The binder covers a mixed surface on sarcosine oxidase subunit gamma from Rhodobacterales: a stretch of strands, neighbouring loops rich in acidic residues, and a proline-bearing patch of helix. All structures and binding changes here are computational predictions rather than measurements.

Target sequence: MDERDWTTATPVPGDEMSETGLRIRCLPAAGATLVSGDLAAAITALSPGAPILGFLEQAPGRPFALRVARDRALLCTDAPLGVEGWQDGFAASAADDLYVEIAVDGPRAPDLLSACTGTEGTSPSAAILLAGIGVLVSGAPDGFSLRVQAPEAAALWSYLGRLAQVI

Starting minibinder, 75 residues: MKSKEEKIEELLKIIRKHNPNLKKERQKRVKDVLSGKSKEEISQLRDDVVGRLLNFYYQKGSEDVKKLIDEILSQ

Each trial edits the parent, the best design so far.

## Trial 1: Y58→K

Problem: What does Y58→K do in the binder's helix 4?

Solution: It ranks lower and is dropped. Y58 has no lasting target contact, yet the variant cannot be placed reliably. The contacts don't explain the loss, though the tyrosine may support the binder's fold.

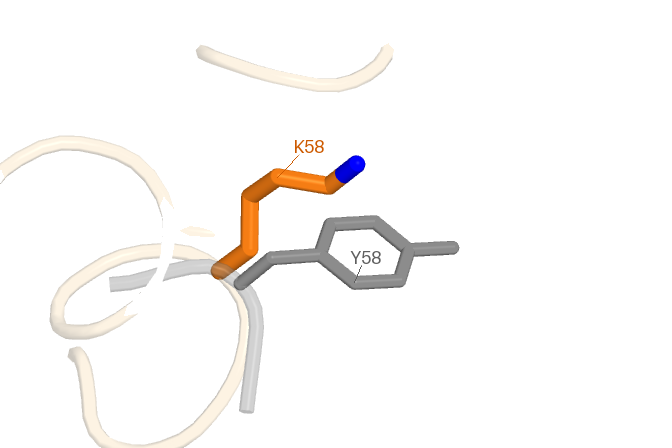
Y58→K, with the old side chain gray and the new one orange; target residues, blue in other close-ups, are too distant to draw. These views use one predicted model apiece and draw its polar contacts as dashes; the text follows the consensus of the predictions, so the two can differ.

## Trial 2: R46→Q

Problem: How does R46→Q fare in helix 3?

Solution: Predicted binding is far weaker, so the parent stays. R46 sits near the target's R72, and glutamine would remove that repulsion. Yet the variant has no dependable pose, which this contact cannot explain.

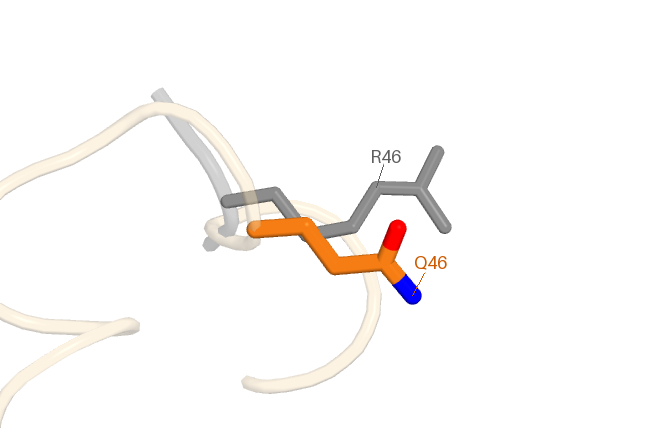
R46→Q, with no target residue near enough to draw.

## Trial 3: V49→A

Problem: What happens when V49→A trims a side chain in helix 4?

Solution: The design ranks higher and becomes the parent. Valine rests against the target's L34, S93, A95 and L98. Alanine keeps only the A95 contact and the backbone hydrogen bond to S93. Meanwhile, binder R26 gains packing against target D97, and binder L22 loosens from target L98. The smaller residue may let the binder settle more comfortably.

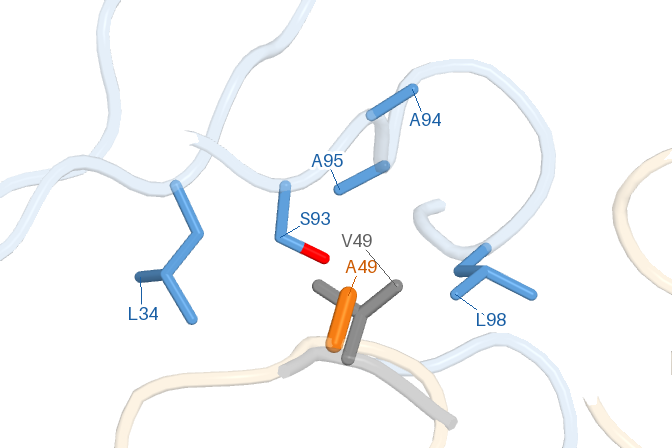
V49→A beside target L34, S93, A94, A95 and L98.

## Trial 4: D48→E

Problem: Does D48→E, a longer acid in a binder loop, matter?

Solution: It ranks far lower and is discarded. D48 lies near the target's similarly charged E84, while E48 only grazes target S93. Binder R52 gains contact with target L34, but binder R26 loses its salt bridge to D96 and its packing against A94 and D97. The extra length seems to disturb R26's seating.

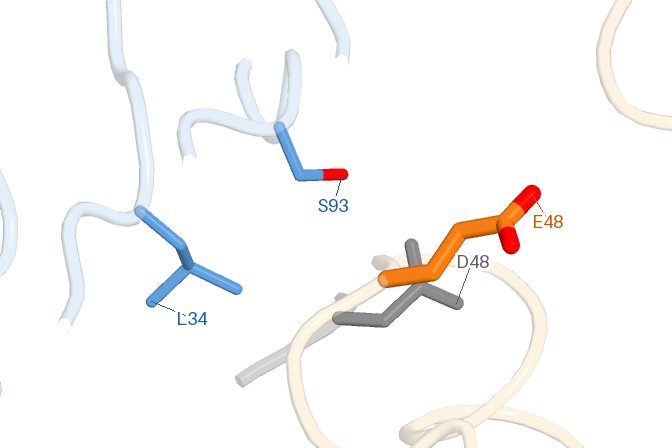
D48→E beside target L34 and S93.

## Trial 5: L22→M and F56→L

Problem: What comes of pairing L22→M in a loop with F56→L in helix 4?

Solution: The pair ranks much lower, leaving the parent in place. L22 only brushes target D97 and L98, whereas F56 lies against P151 and E152. The variant finds no convincing pose. Aromatic rings stack well on proline, so losing one could hurt, but neither edit is tested alone.

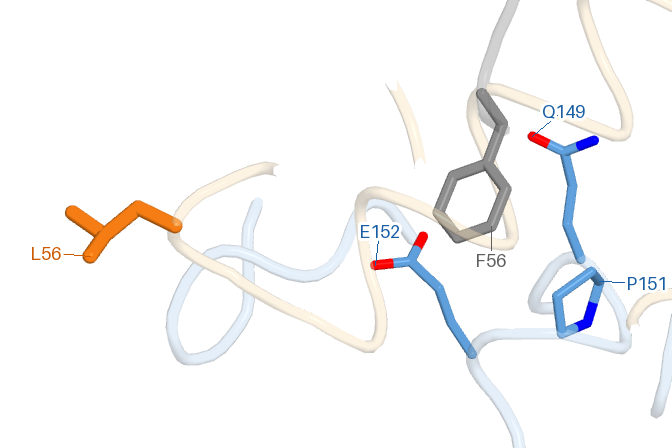
F56→L, overlaid on the parent's pose, with target Q149, P151 and E152.

## Trial 6: R26→I

Problem: How does helix 2 take R26→I?

Solution: Predicted binding becomes much weaker, and arginine stays. R26 forms salt bridges with the target's E84, D96 and D97 and leans on A94, D97 and L98. Isoleucine has neither the charge nor the reach, which probably explains why the variant cannot be docked with confidence.

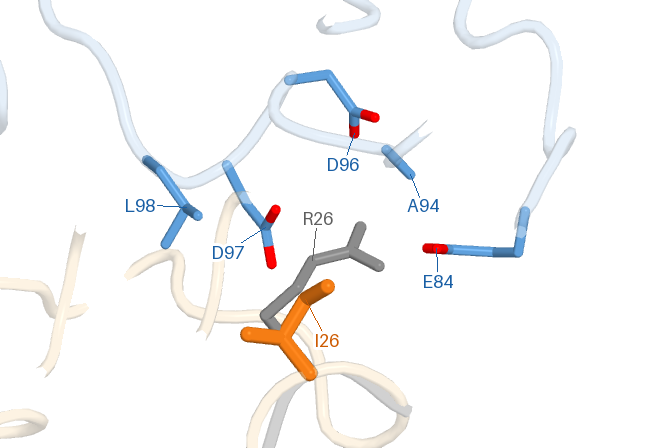
R26→I, overlaid on the parent's pose, with target E84, A94, D96, D97 and L98.

## Trial 7: R46→Q

Problem: What does R46→Q do now that the parent carries A49?

Solution: This time it ranks higher and is carried forward. R46 only skims target L34 and R72, while Q46 hydrogen-bonds to R72, including through backbone. A neutral amide plausibly suits this positive neighbour better. Since the same edit loses heavily alongside V49, its benefit appears to depend on how A49 seats the binder.

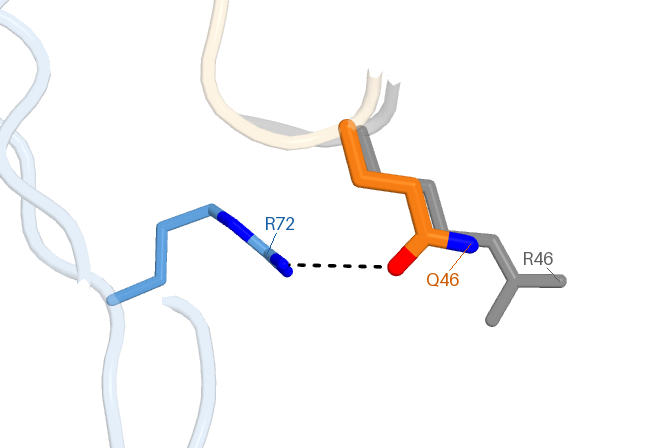
R46→Q beside target R72.

## Trial 8: L45→F

Problem: What is the effect of L45→F in helix 3?

Solution: Predicted binding is weaker, and the parent stands. Neither residue holds a contact with the target, although binder A49 gains one with target L34. The contacts leave this result unexplained.

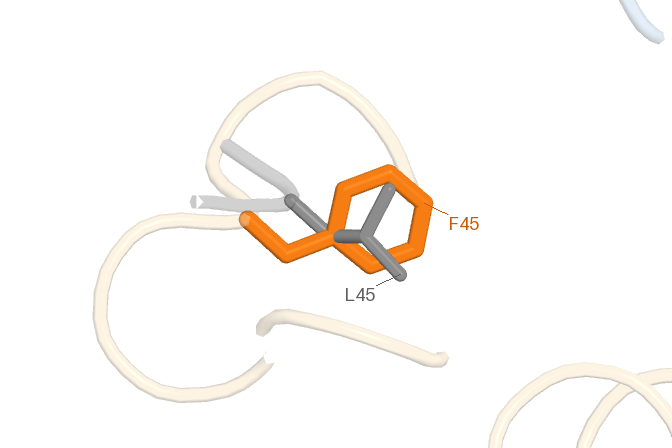
L45→F, with no target residue near enough to draw.

## Trial 9: N19→I and L45→F

Problem: What if L45→F comes with the loop edit N19→I?

Solution: Together they rank higher, and both enter the parent. N19 touches target A150 and P151, I19 touches only A150, and F45 still makes no lasting target contact. Because L45→F alone ranks lower, N19→I makes the difference in this pairing. Isoleucine may better match the nonpolar A150, though it is never tested without F45.

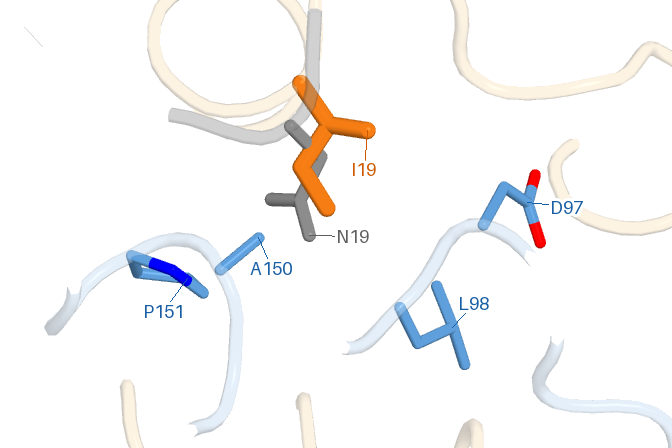
N19→I beside target D97, L98, A150 and P151.

## Trial 10: D47→Y and D48→M

Problem: What follows when D47→Y and D48→M replace two acids where helix 3 meets a loop?

Solution: The variant ranks far lower and is set aside. In this parent, D47 hydrogen-bonds to target S36 and forms a salt bridge with R72, while D48 hydrogen-bonds to S93. The bulkier, uncharged pair yields no trustworthy pose. Lost polar contacts are a likely cause, but the edits cannot be separated.

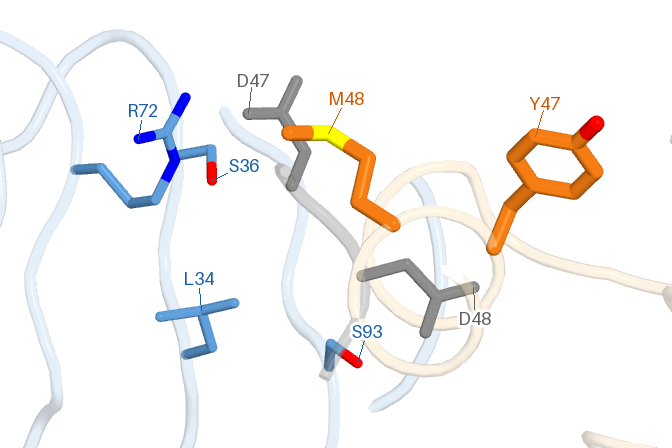
D47→Y and D48→M, overlaid on the parent's pose, with target L34, S36, R72 and S93.

## Trial 11: A49→P

Problem: How does A49→P fare at the start of helix 4?

Solution: Far weaker binding is predicted, so alanine remains. A49 touches target A95 and makes a backbone hydrogen bond to S93, whereas the variant's placement is uncertain. Proline lacks a backbone NH and adds a rigid ring, either of which could disrupt that close approach.

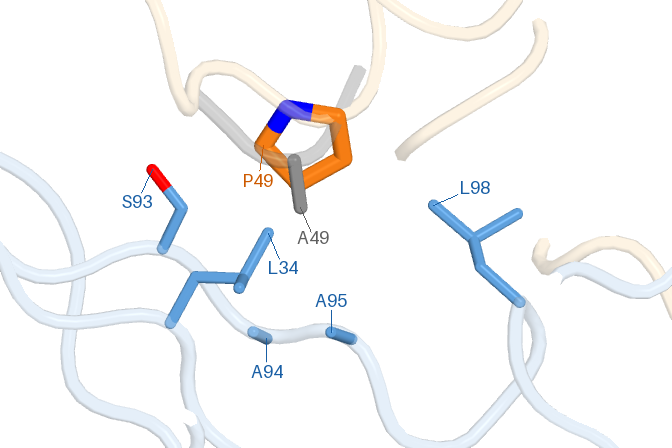
A49→P beside target L34, S93, A94, A95 and L98.

## Trial 12: K23→D and R26→Y

Problem: What do K23→D in a loop and R26→Y in helix 2 do together?

Solution: They rank much lower, and neither is kept. K23 forms a salt bridge with target D96 and a backbone hydrogen bond to D97, beside R26's salt bridges. No reliable pose emerges for the variant. Removing both positive charges and adding a negative one probably spoils the match with these acidic loops.

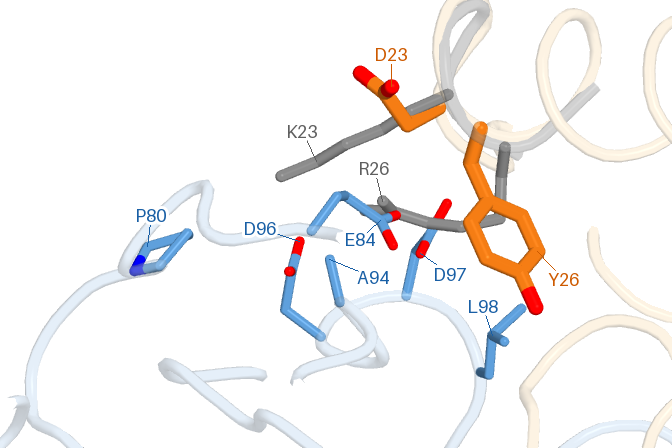
K23→D and R26→Y, overlaid on the parent's pose, with target residues including E84, D96 and D97.

## Trial 13: L53→Q and Y57→F

Problem: How does helix 4 respond to L53→Q with Y57→F?

Solution: Predicted binding is far weaker, and the parent is retained. L53 and Y57 both press against target P151, and the variant cannot be positioned confidently. Glutamine brings polarity to a nonpolar contact, while phenylalanine removes a hydroxyl. Either or both could be responsible.

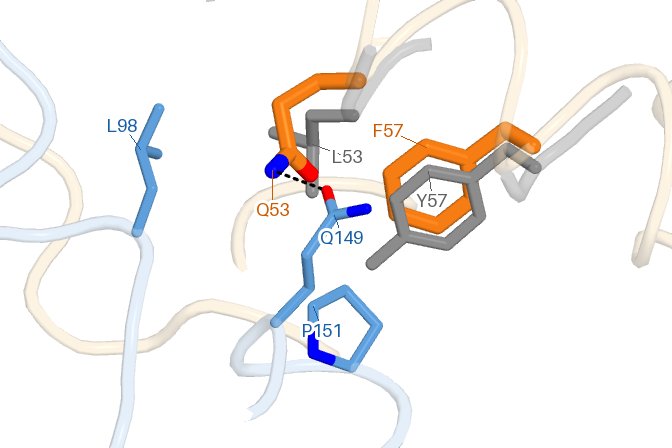
L53→Q and Y57→F beside target L98, Q149 and P151.

## Trial 14: F56→M

Problem: What changes with F56→M in helix 4?

Solution: The ranking is about level, so the parent keeps F56. Methionine meets target P151 and E152 as phenylalanine does. Binder K60 gains packing against E152, while binder D48 comes near the like-charged target E84. A long nonpolar side chain apparently can stand in for the ring.

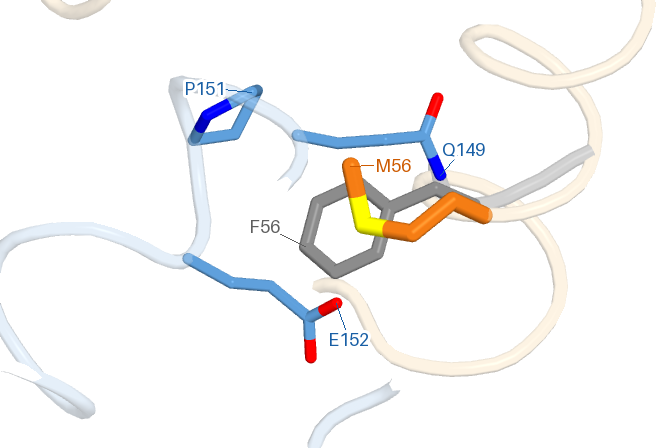
F56→M beside target Q149, P151 and E152.

## Trial 15: L22→R and D48→Q

Problem: Where do the loop edits L22→R and D48→Q lead?

Solution: The design ranks far lower and is rejected. L22 lightly touches target D97 and L98, and D48 hydrogen-bonds to S93. The variant has no clear binding position. Lengthening residue 48 may hurt, as D48→E suggests, but L22→R could also contribute.

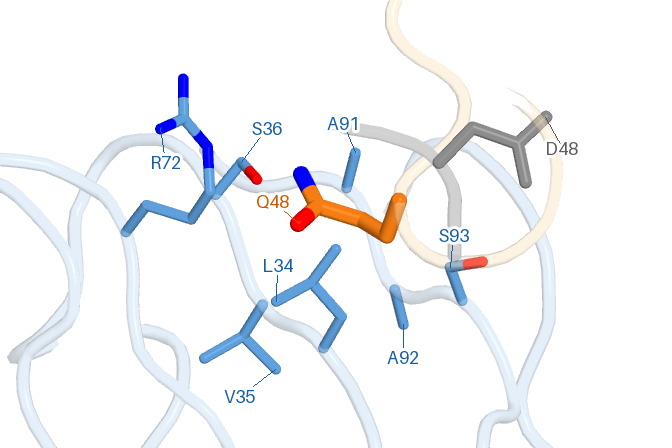
D48→Q, overlaid on the parent's pose, with target residues including L34, S36, R72 and S93.

## What this target wants

The best design comes from trial 9. It carries N19→I, L45→F, R46→Q and V49→A, ranks far higher than the start, and has a confidently predicted interface.

Final sequence: MKSKEEKIEELLKIIRKHIPNLKKERQKRVKDVLSGKSKEEISQFQDDAVGRLLNFYYQKGSEDVKKLIDEILSQ

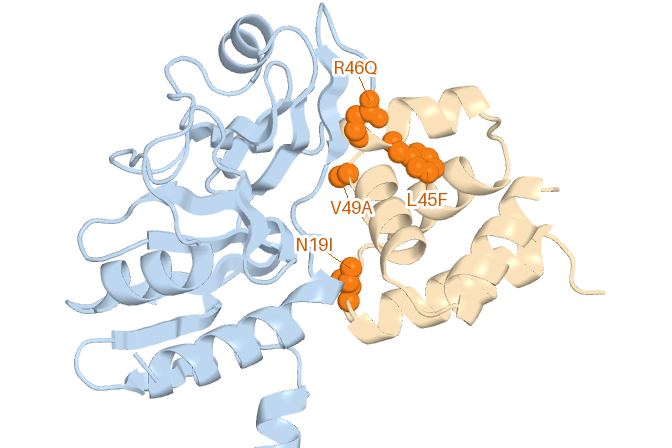
The final complex, with the target pale blue, the binder pale orange and side chains that differ from the start as orange spheres.

Against the target's acidic E84, D96 and D97, the predictions favor long, positive side chains: binder R26, with K23 alongside.

Along the strands, they favor compact binder residues: D47 at target S36 and R72, and D48 and A49 at target S93. Once A49 is present, neutral Q46 is preferred beside target R72.

Around target A150 and P151, they favor nonpolar packing from binder I19 (tested only with F45), L53, Y57 and either phenylalanine or methionine at 56.

They argue against removing R26's charge, enlarging D48 or putting proline at 49. Residues without target contacts, such as binder Y58, also deserve care, since changing them can weaken predicted binding too.